Interviewer: Which surface of the target does the binder cover?

Designer: A patch of beta strands and neighbouring loops on a DUF5666 domain-containing protein from Chloroflexota, whose sequence here may represent a single domain. An 84-residue minibinder lies across it with its first and third helices. All structures and shifts in binding come from computation, not measurement.

Interviewer: The target sequence is: MAVLRGALVSFDAGTYLASVRVDGSAATSIEGITVAANIPAVEMVSGRRVLLDSGETSDPGEMVVFAVWA

The binder starts as: SSLEERIEVLAEVADIMIELDERGFEMSKEEIKRLVRRIFELYARRGLRKSAEGAKTFLQEMFRDLGMEEEVEEAFEEVMRKYS

Folding the sequences together gives this model.
Amino acid sequence: MAVLRGALVSFDAGTYLASVRVDGSAATSIEGITVAANIPAVEMVSGRRVLLDSGETSDPGEMVVFAVWA
Amino acid sequence: SSLEERIEVLAEVADIMIELDERGFEMSKEEIKRLVRRIFELYARRGLRKSAEGAKTFLQEMFRDLGMEEEVEEAFEEVMRKYS
Repeated sequence: MAVLRGALVSFDAGTYLASVRVDGSAATSIEGITVAANIPAVEMVSGRRVLLDSGETSDPGEMVVFAVWA
Repeated sequence: SSLEERIEVLAEVADIMIELDERGFEMSKEEIKRLVRRIFELYARRGLRKSAEGAKTFLQEMFRDLGMEEEVEEAFEEVMRKYS
């Protein structure tokens, strides 16, 4: 369980779910990651750097993008 | 704790983490310690110890160049003990 860095691949404002390529992983992205509602949709631009919490199980349904920065 | 509760905590943690990342280079060690402790308190109040452990590792990485890894560890242990 960890705080992970990644790059935003895509975001769906209707569902508030994102796909993220996690730093250090294989070249695949993880889909269906919940985005914290405090992050405005306008900031969820592909290529932006994000932080995510993996949760206890590391299941995509338990993961949360909680910060956007660089 | 529900996914909703985690999201609420993470939203508050995010604000503090961004501040540390953007302005930590100009903060005193005391200011960094207060904010780091604040992050751990946000987790601890909701019983999110494992999430707090992940945040601890991340913050230790963030402040490695300032030599503060031990201070982050101490803050974590102090807060987790207080809210046990």

Each variant is compared with the parent, the best design so far. What does L to F at position 10 do?

Designer: The binder's L10, in helix 1, rests against target D53, V64 and F66. Predicted affinity decreases sharply with phenylalanine. The variant has no reliable placement on the target, so I can only infer that the rigid ring fits poorly in a space suited to leucine.

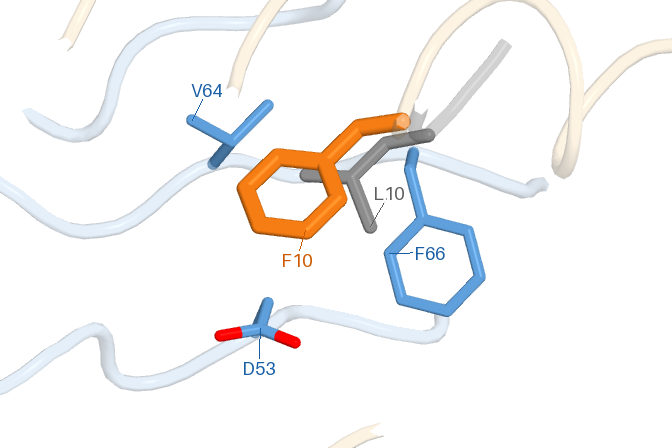
L to F at position 10, with the old side chain gray, the new one orange, and target D53, V64 and F66 blue. Only one of the repeated predictions is pictured each time, with dashes for its possible hydrogen bonds; some don't hold up in repeat predictions, and the text doesn't count them.

Interviewer: And K to I at position 50?

Designer: K50, in the binder's helix 3, lies against target M1 and E56. The mutation decreases predicted affinity. Isoleucine touches the same residues, so the likely loss is lysine's positive charge beside the acidic E56.

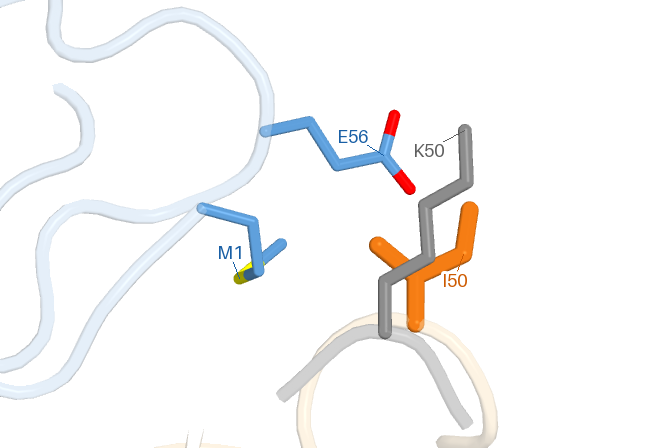
K to I at position 50, beside target M1 and E56.

Interviewer: What about L to I at position 10?

Designer: This replaces the leucine touching target D53, V64 and F66 with its isomer. There is a large decrease in predicted affinity, and the binding mode becomes uncertain. Isoleucine is similarly hydrophobic but branches nearer the backbone, which suggests that shape matters here.

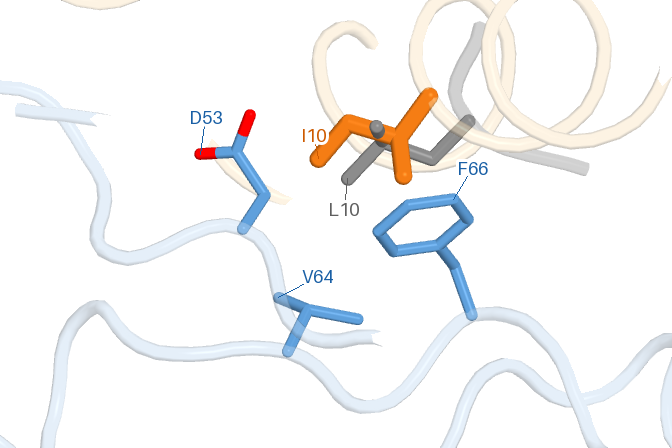
L to I at position 10, with target D53, V64 and F66.

Interviewer: How does A to L at position 11 fare?

Designer: The binder's A11, in helix 1, sits against target N38. Predicted affinity decreases, and no dependable arrangement of the complex emerges. Leucine may be a poor partner for this polar loop, since its side chain adds bulk without offering a hydrogen bond.

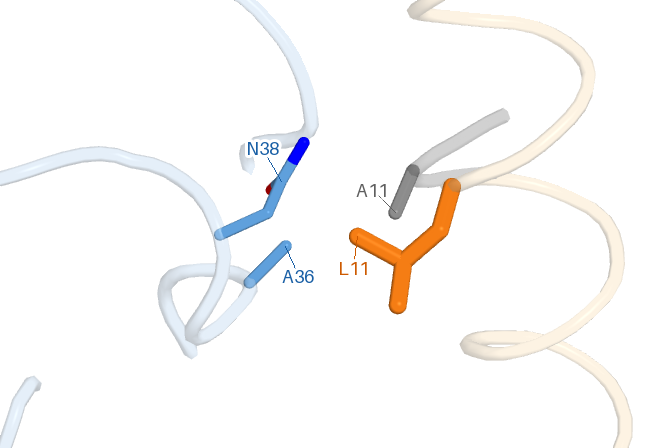
A to L at position 11, near target A36 and N38.

Interviewer: What happens with R to K at position 6?

Designer: R6, in the binder's helix 1, forms a salt bridge with target D53 and a hydrogen bond to the backbone of target E62. Predicted affinity decreases steeply, leaving no trustworthy contacts to inspect. Charge alone seems insufficient: arginine's flat guanidinium group can bridge partners in a way that lysine's amine may not.

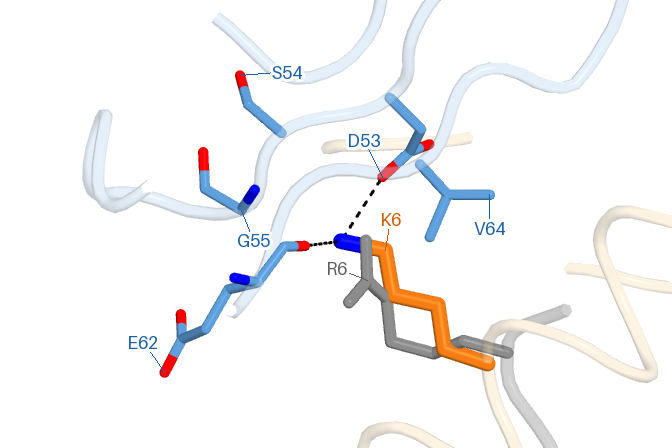
R to K at position 6, with target residues including D53 and E62.

Interviewer: And E to Y at position 61?

Designer: The binder's E61, in helix 3, makes no consistent contact with the target. This variant shows a decrease in predicted affinity. Tyrosine finds no lasting partner either, so the contacts don't explain the result.

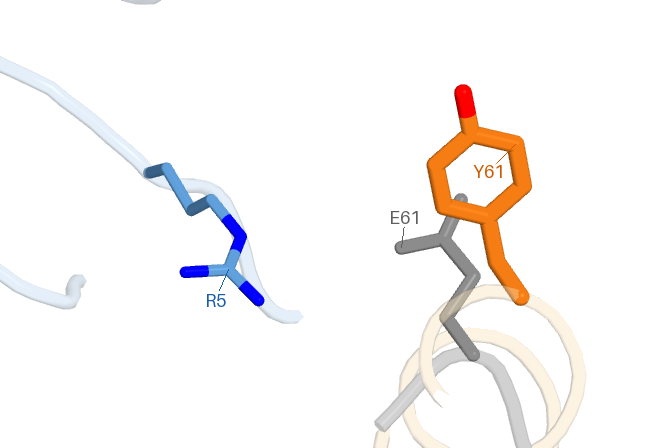
E to Y at position 61, shown with target R5.

Interviewer: What comes of L to R at position 10?

Designer: The parent's leucine meets the acidic D53 as well as V64 and F66 on the target. Arginine greatly decreases predicted affinity, and the binder's position is unresolved. It could in principle pair with D53, but burying a charge against the hydrophobic residues probably costs too much.

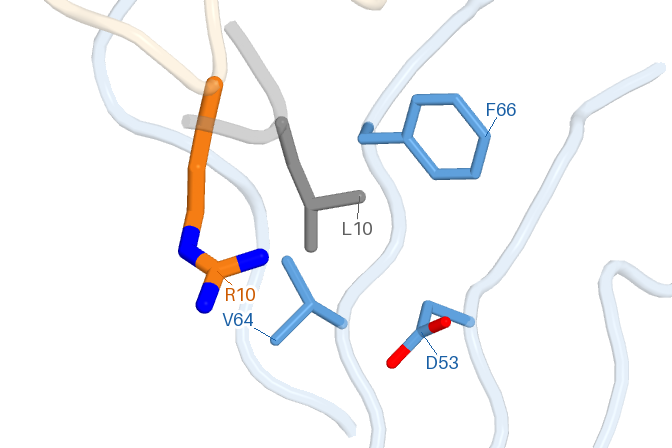
L to R at position 10, with the variant overlaid on the parent's pose beside target D53, V64 and F66.

Interviewer: How about R to Y at position 6?

Designer: That exchanges the arginine linking target D53 and the E62 backbone for an aromatic residue. Predicted affinity decreases markedly, with no clear docking geometry. Tyrosine cannot form the salt bridge, and its hydroxyl is presumably a poor substitute for arginine's hydrogen bond donors.

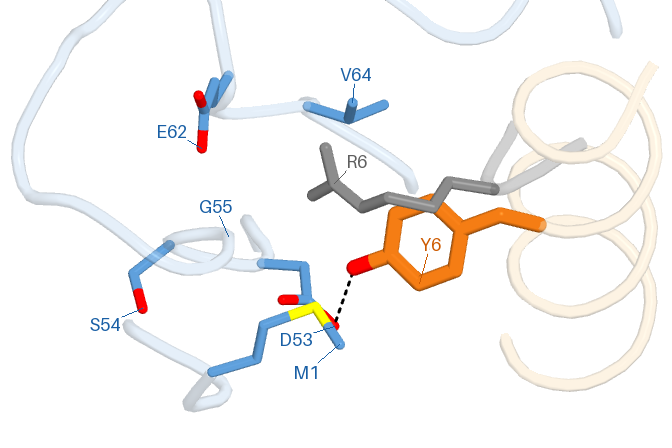
R to Y at position 6, with target residues including D53, E62 and V64.

Interviewer: What does A to F at position 14 do?

Designer: A14, in the binder's helix 1, touches target F66. The decrease in predicted affinity is large, and the variant cannot be placed with confidence. Alanine's methyl group likely lets the helix lie close to the strand, where a phenyl ring would crowd it.

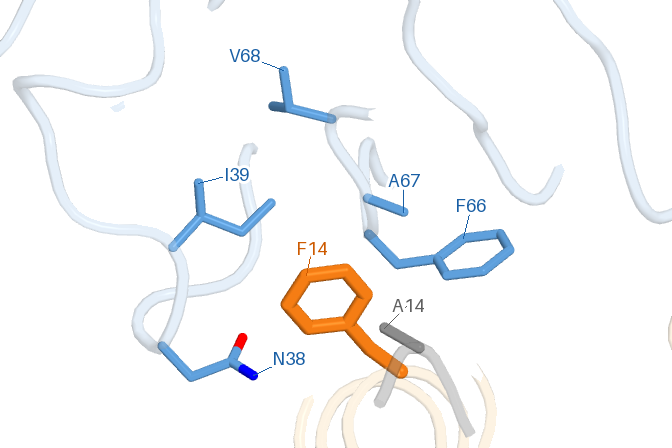
A to F at position 14, among target N38, I39, F66, A67 and V68.

Interviewer: And G to D at position 54?

Designer: The binder's G54, in helix 3, only grazes target M1, A2 and V3. With aspartate, predicted affinity decreases strongly and no convincing complex appears. Glycine's light contact may reflect a gap too narrow for a side chain, particularly a charged one that needs water around it.

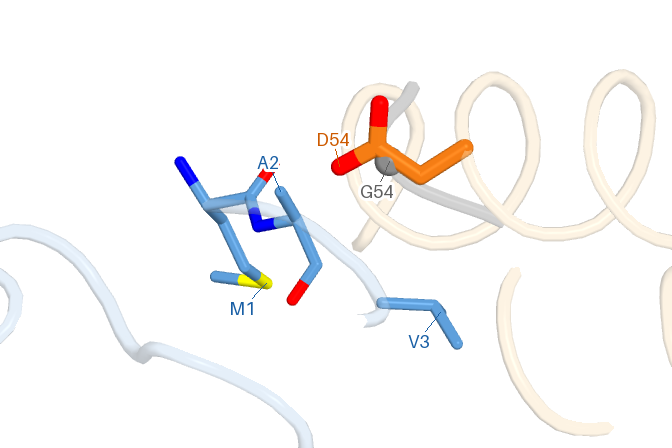
G to D at position 54, next to target M1, A2 and V3.

Interviewer: What about A to M at position 14?

Designer: Here the alanine against target F66 becomes a long, flexible residue. Predicted affinity decreases sharply, and the binding geometry is again uncertain. Since methionine and phenylalanine both fare badly, limited room is the simplest inference.

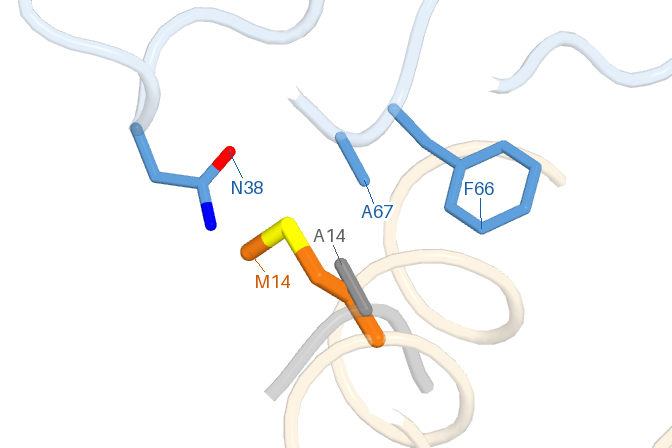
A to M at position 14, with target N38, F66 and A67.

Interviewer: How does K to H at position 50 turn out?

Designer: The parent's lysine contacts target M1 and E56. Histidine decreases predicted affinity and keeps no steady hold on the target. It is shorter and mostly uncharged at neutral pH, so this result, like the one for isoleucine, points to a long, positive side chain suiting E56.

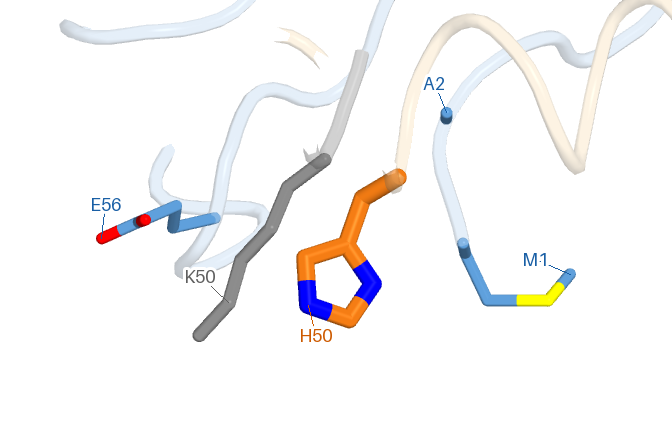
K to H at position 50, shown with target M1, A2 and E56.

Interviewer: And R to N at position 6?

Designer: The arginine reaching target D53 and the E62 backbone gives way to a small amide. Predicted affinity decreases by a wide margin, without a reliable bound structure. Asparagine can make hydrogen bonds, but it lacks the charge and probably the reach for these partners.

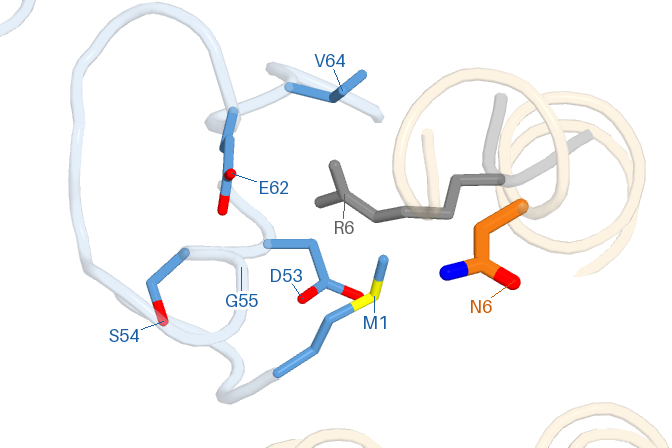
R to N at position 6, with target residues including D53, G55 and E62.

Interviewer: What happens with M to F at position 17?

Designer: M17, in the binder's helix 1, just brushes target L51. Predicted affinity increases, and this variant becomes the parent. F17 nestles against target L51 and F66, while binder E22 gains contact with target W69. The broad ring probably covers hydrophobic strand surface that methionine leaves underused.

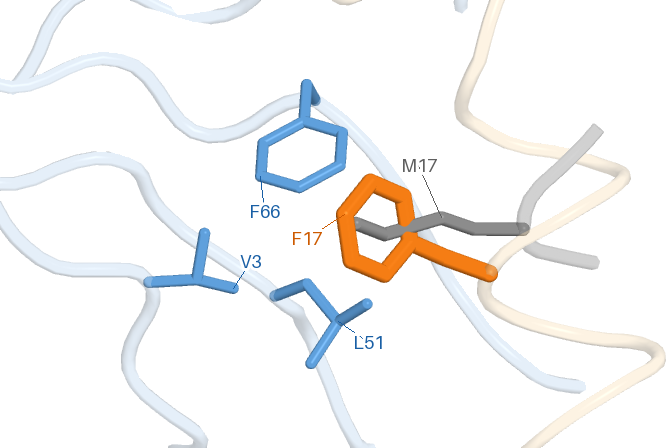
M to F at position 17, with target V3, L51 and F66.

Interviewer: What about A to E at position 11?

Designer: In the parent carrying F17, A11 still touches target N38. The mutation increases predicted affinity and is carried forward. E11 keeps that contact and hydrogen bonds to the backbone of target A37. Elsewhere, binder I7 loses target A36, and binder E22 loses target W69. The new bond may outweigh those losses, and the contrast with leucine suggests that this loop accepts a larger residue with suitable polarity.

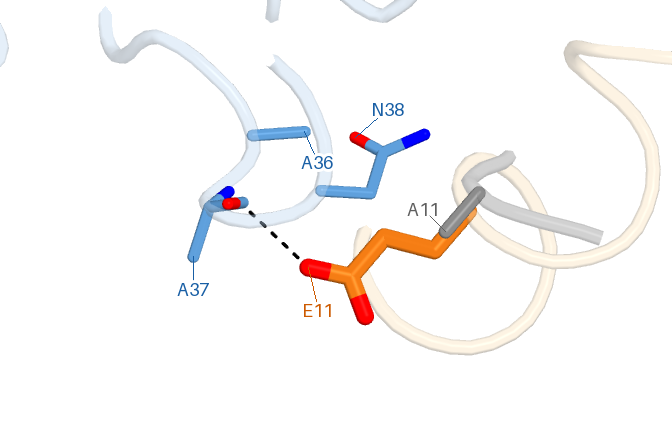
A to E at position 11, beside target A36, A37 and N38.

Interviewer: And D to E at position 21?

Designer: In the current parent, D21 of helix 1 forms a salt bridge with target R5 and touches target W69. An increase in predicted affinity makes this variant the new parent. E21 retains those interactions and reaches target L51, while binder F17 gains target V3 and binder I18 gains target W69. The extra methylene plausibly improves packing while preserving the charge pair.

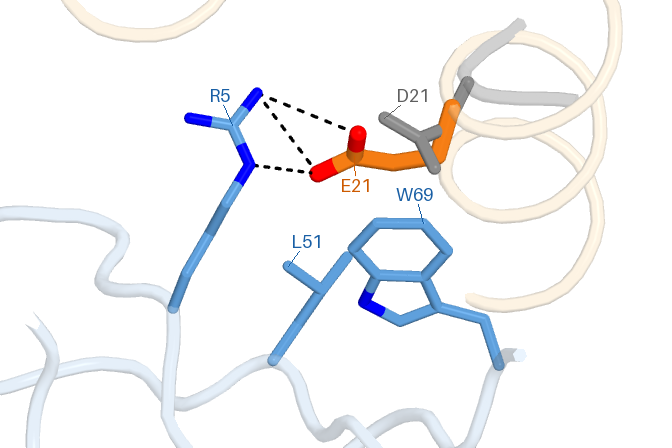
D to E at position 21, with target R5, L51 and W69.

Interviewer: How does E to R at position 22 fare?

Designer: The binder's E22, in helix 1, now only skims target W69 and A70. Predicted affinity increases, so the mutation is kept. R22 lies against W69, and binder E21 adds packing to its salt bridge with target R5. Arginine's long, positive side chain often suits a tryptophan ring, which may account for the gain.

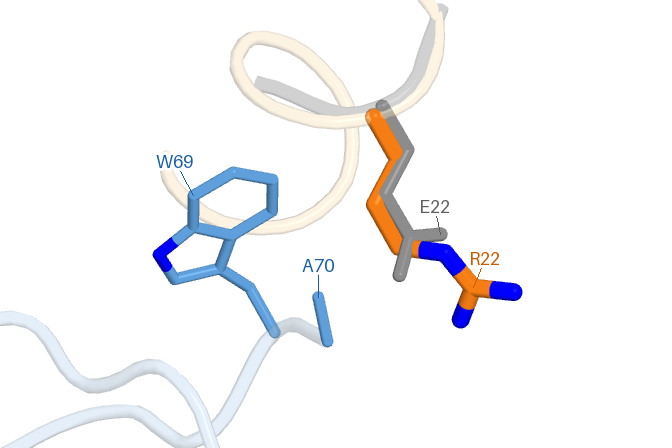
E to R at position 22, near target W69 and A70.

Interviewer: What does R to S at position 6 do?

Designer: The binder's R6 still joins target D53 and the E62 backbone. Predicted affinity decreases greatly, and the parent stays as it is. The variant has no well-defined bound position. Serine is neutral and likely too short, and the gains farther along the helix apparently cannot compensate.

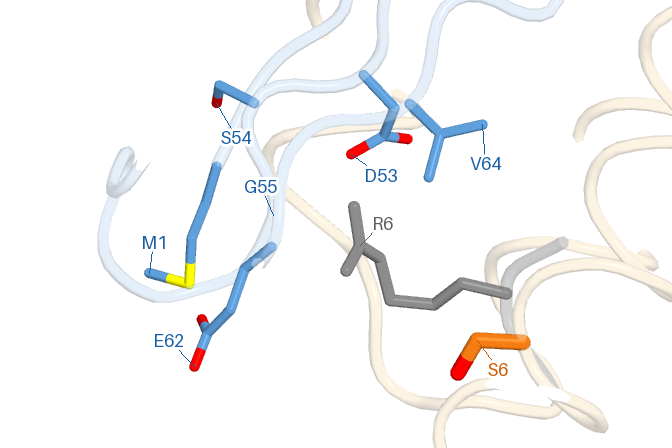
R to S at position 6, with target residues including D53, S54 and E62.

Interviewer: Which design comes out best overall?

Designer: The one combining M to F at position 17, A to E at position 11, D to E at position 21 and E to R at position 22. Its predicted affinity is far higher than the starting design's, and its interface is modelled with confidence.

Its sequence is: SSLEERIEVLEEVADIFIELERRGFEMSKEEIKRLVRRIFELYARRGLRKSAEGAKTFLQEMFRDLGMEEEVEEAFEEVMRKYS

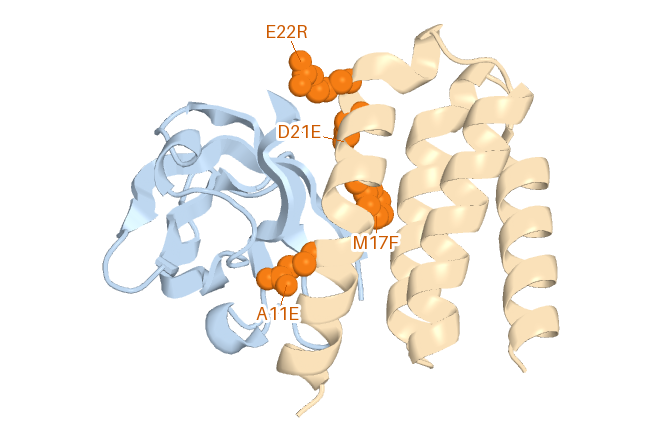
The whole final complex, with the target pale blue, the binder pale orange, and side chains that differ from the start as orange spheres.

Interviewer: So what does this target want from a binder?

Designer: The predictions favor a helix with a closely fitted hydrophobic centre. Binder L10 meets target D53, V64 and F66, a small A14 sits against F66, and an aromatic F17 covers target V3, L51 and F66. Binder I7 touches target V64, I18 touches target A67 and W69, and F58 reaches from helix 3 to target V3, R5 and L51, though no variant tests those positions.

Around that centre, they favor long, charged side chains matched to their neighbours. Binder R6 links target D53 and the E62 backbone, and even lysine cannot stand in for it. Binder E11 suits the target loop at A37 and N38, E21 pairs with target R5, and R22 lies on target W69. Binder K50 forms a salt bridge with target E56 in the final model.

They argue against replacing the binder's R6, reshaping or charging L10, adding bulk at position 14, putting aspartate at 54, or removing the positive charge at 50. Leucine at 11 and tyrosine at 61 are also disfavored. The predicted gains come from keeping the close fits intact while helix 1 reaches more of the surface beside them.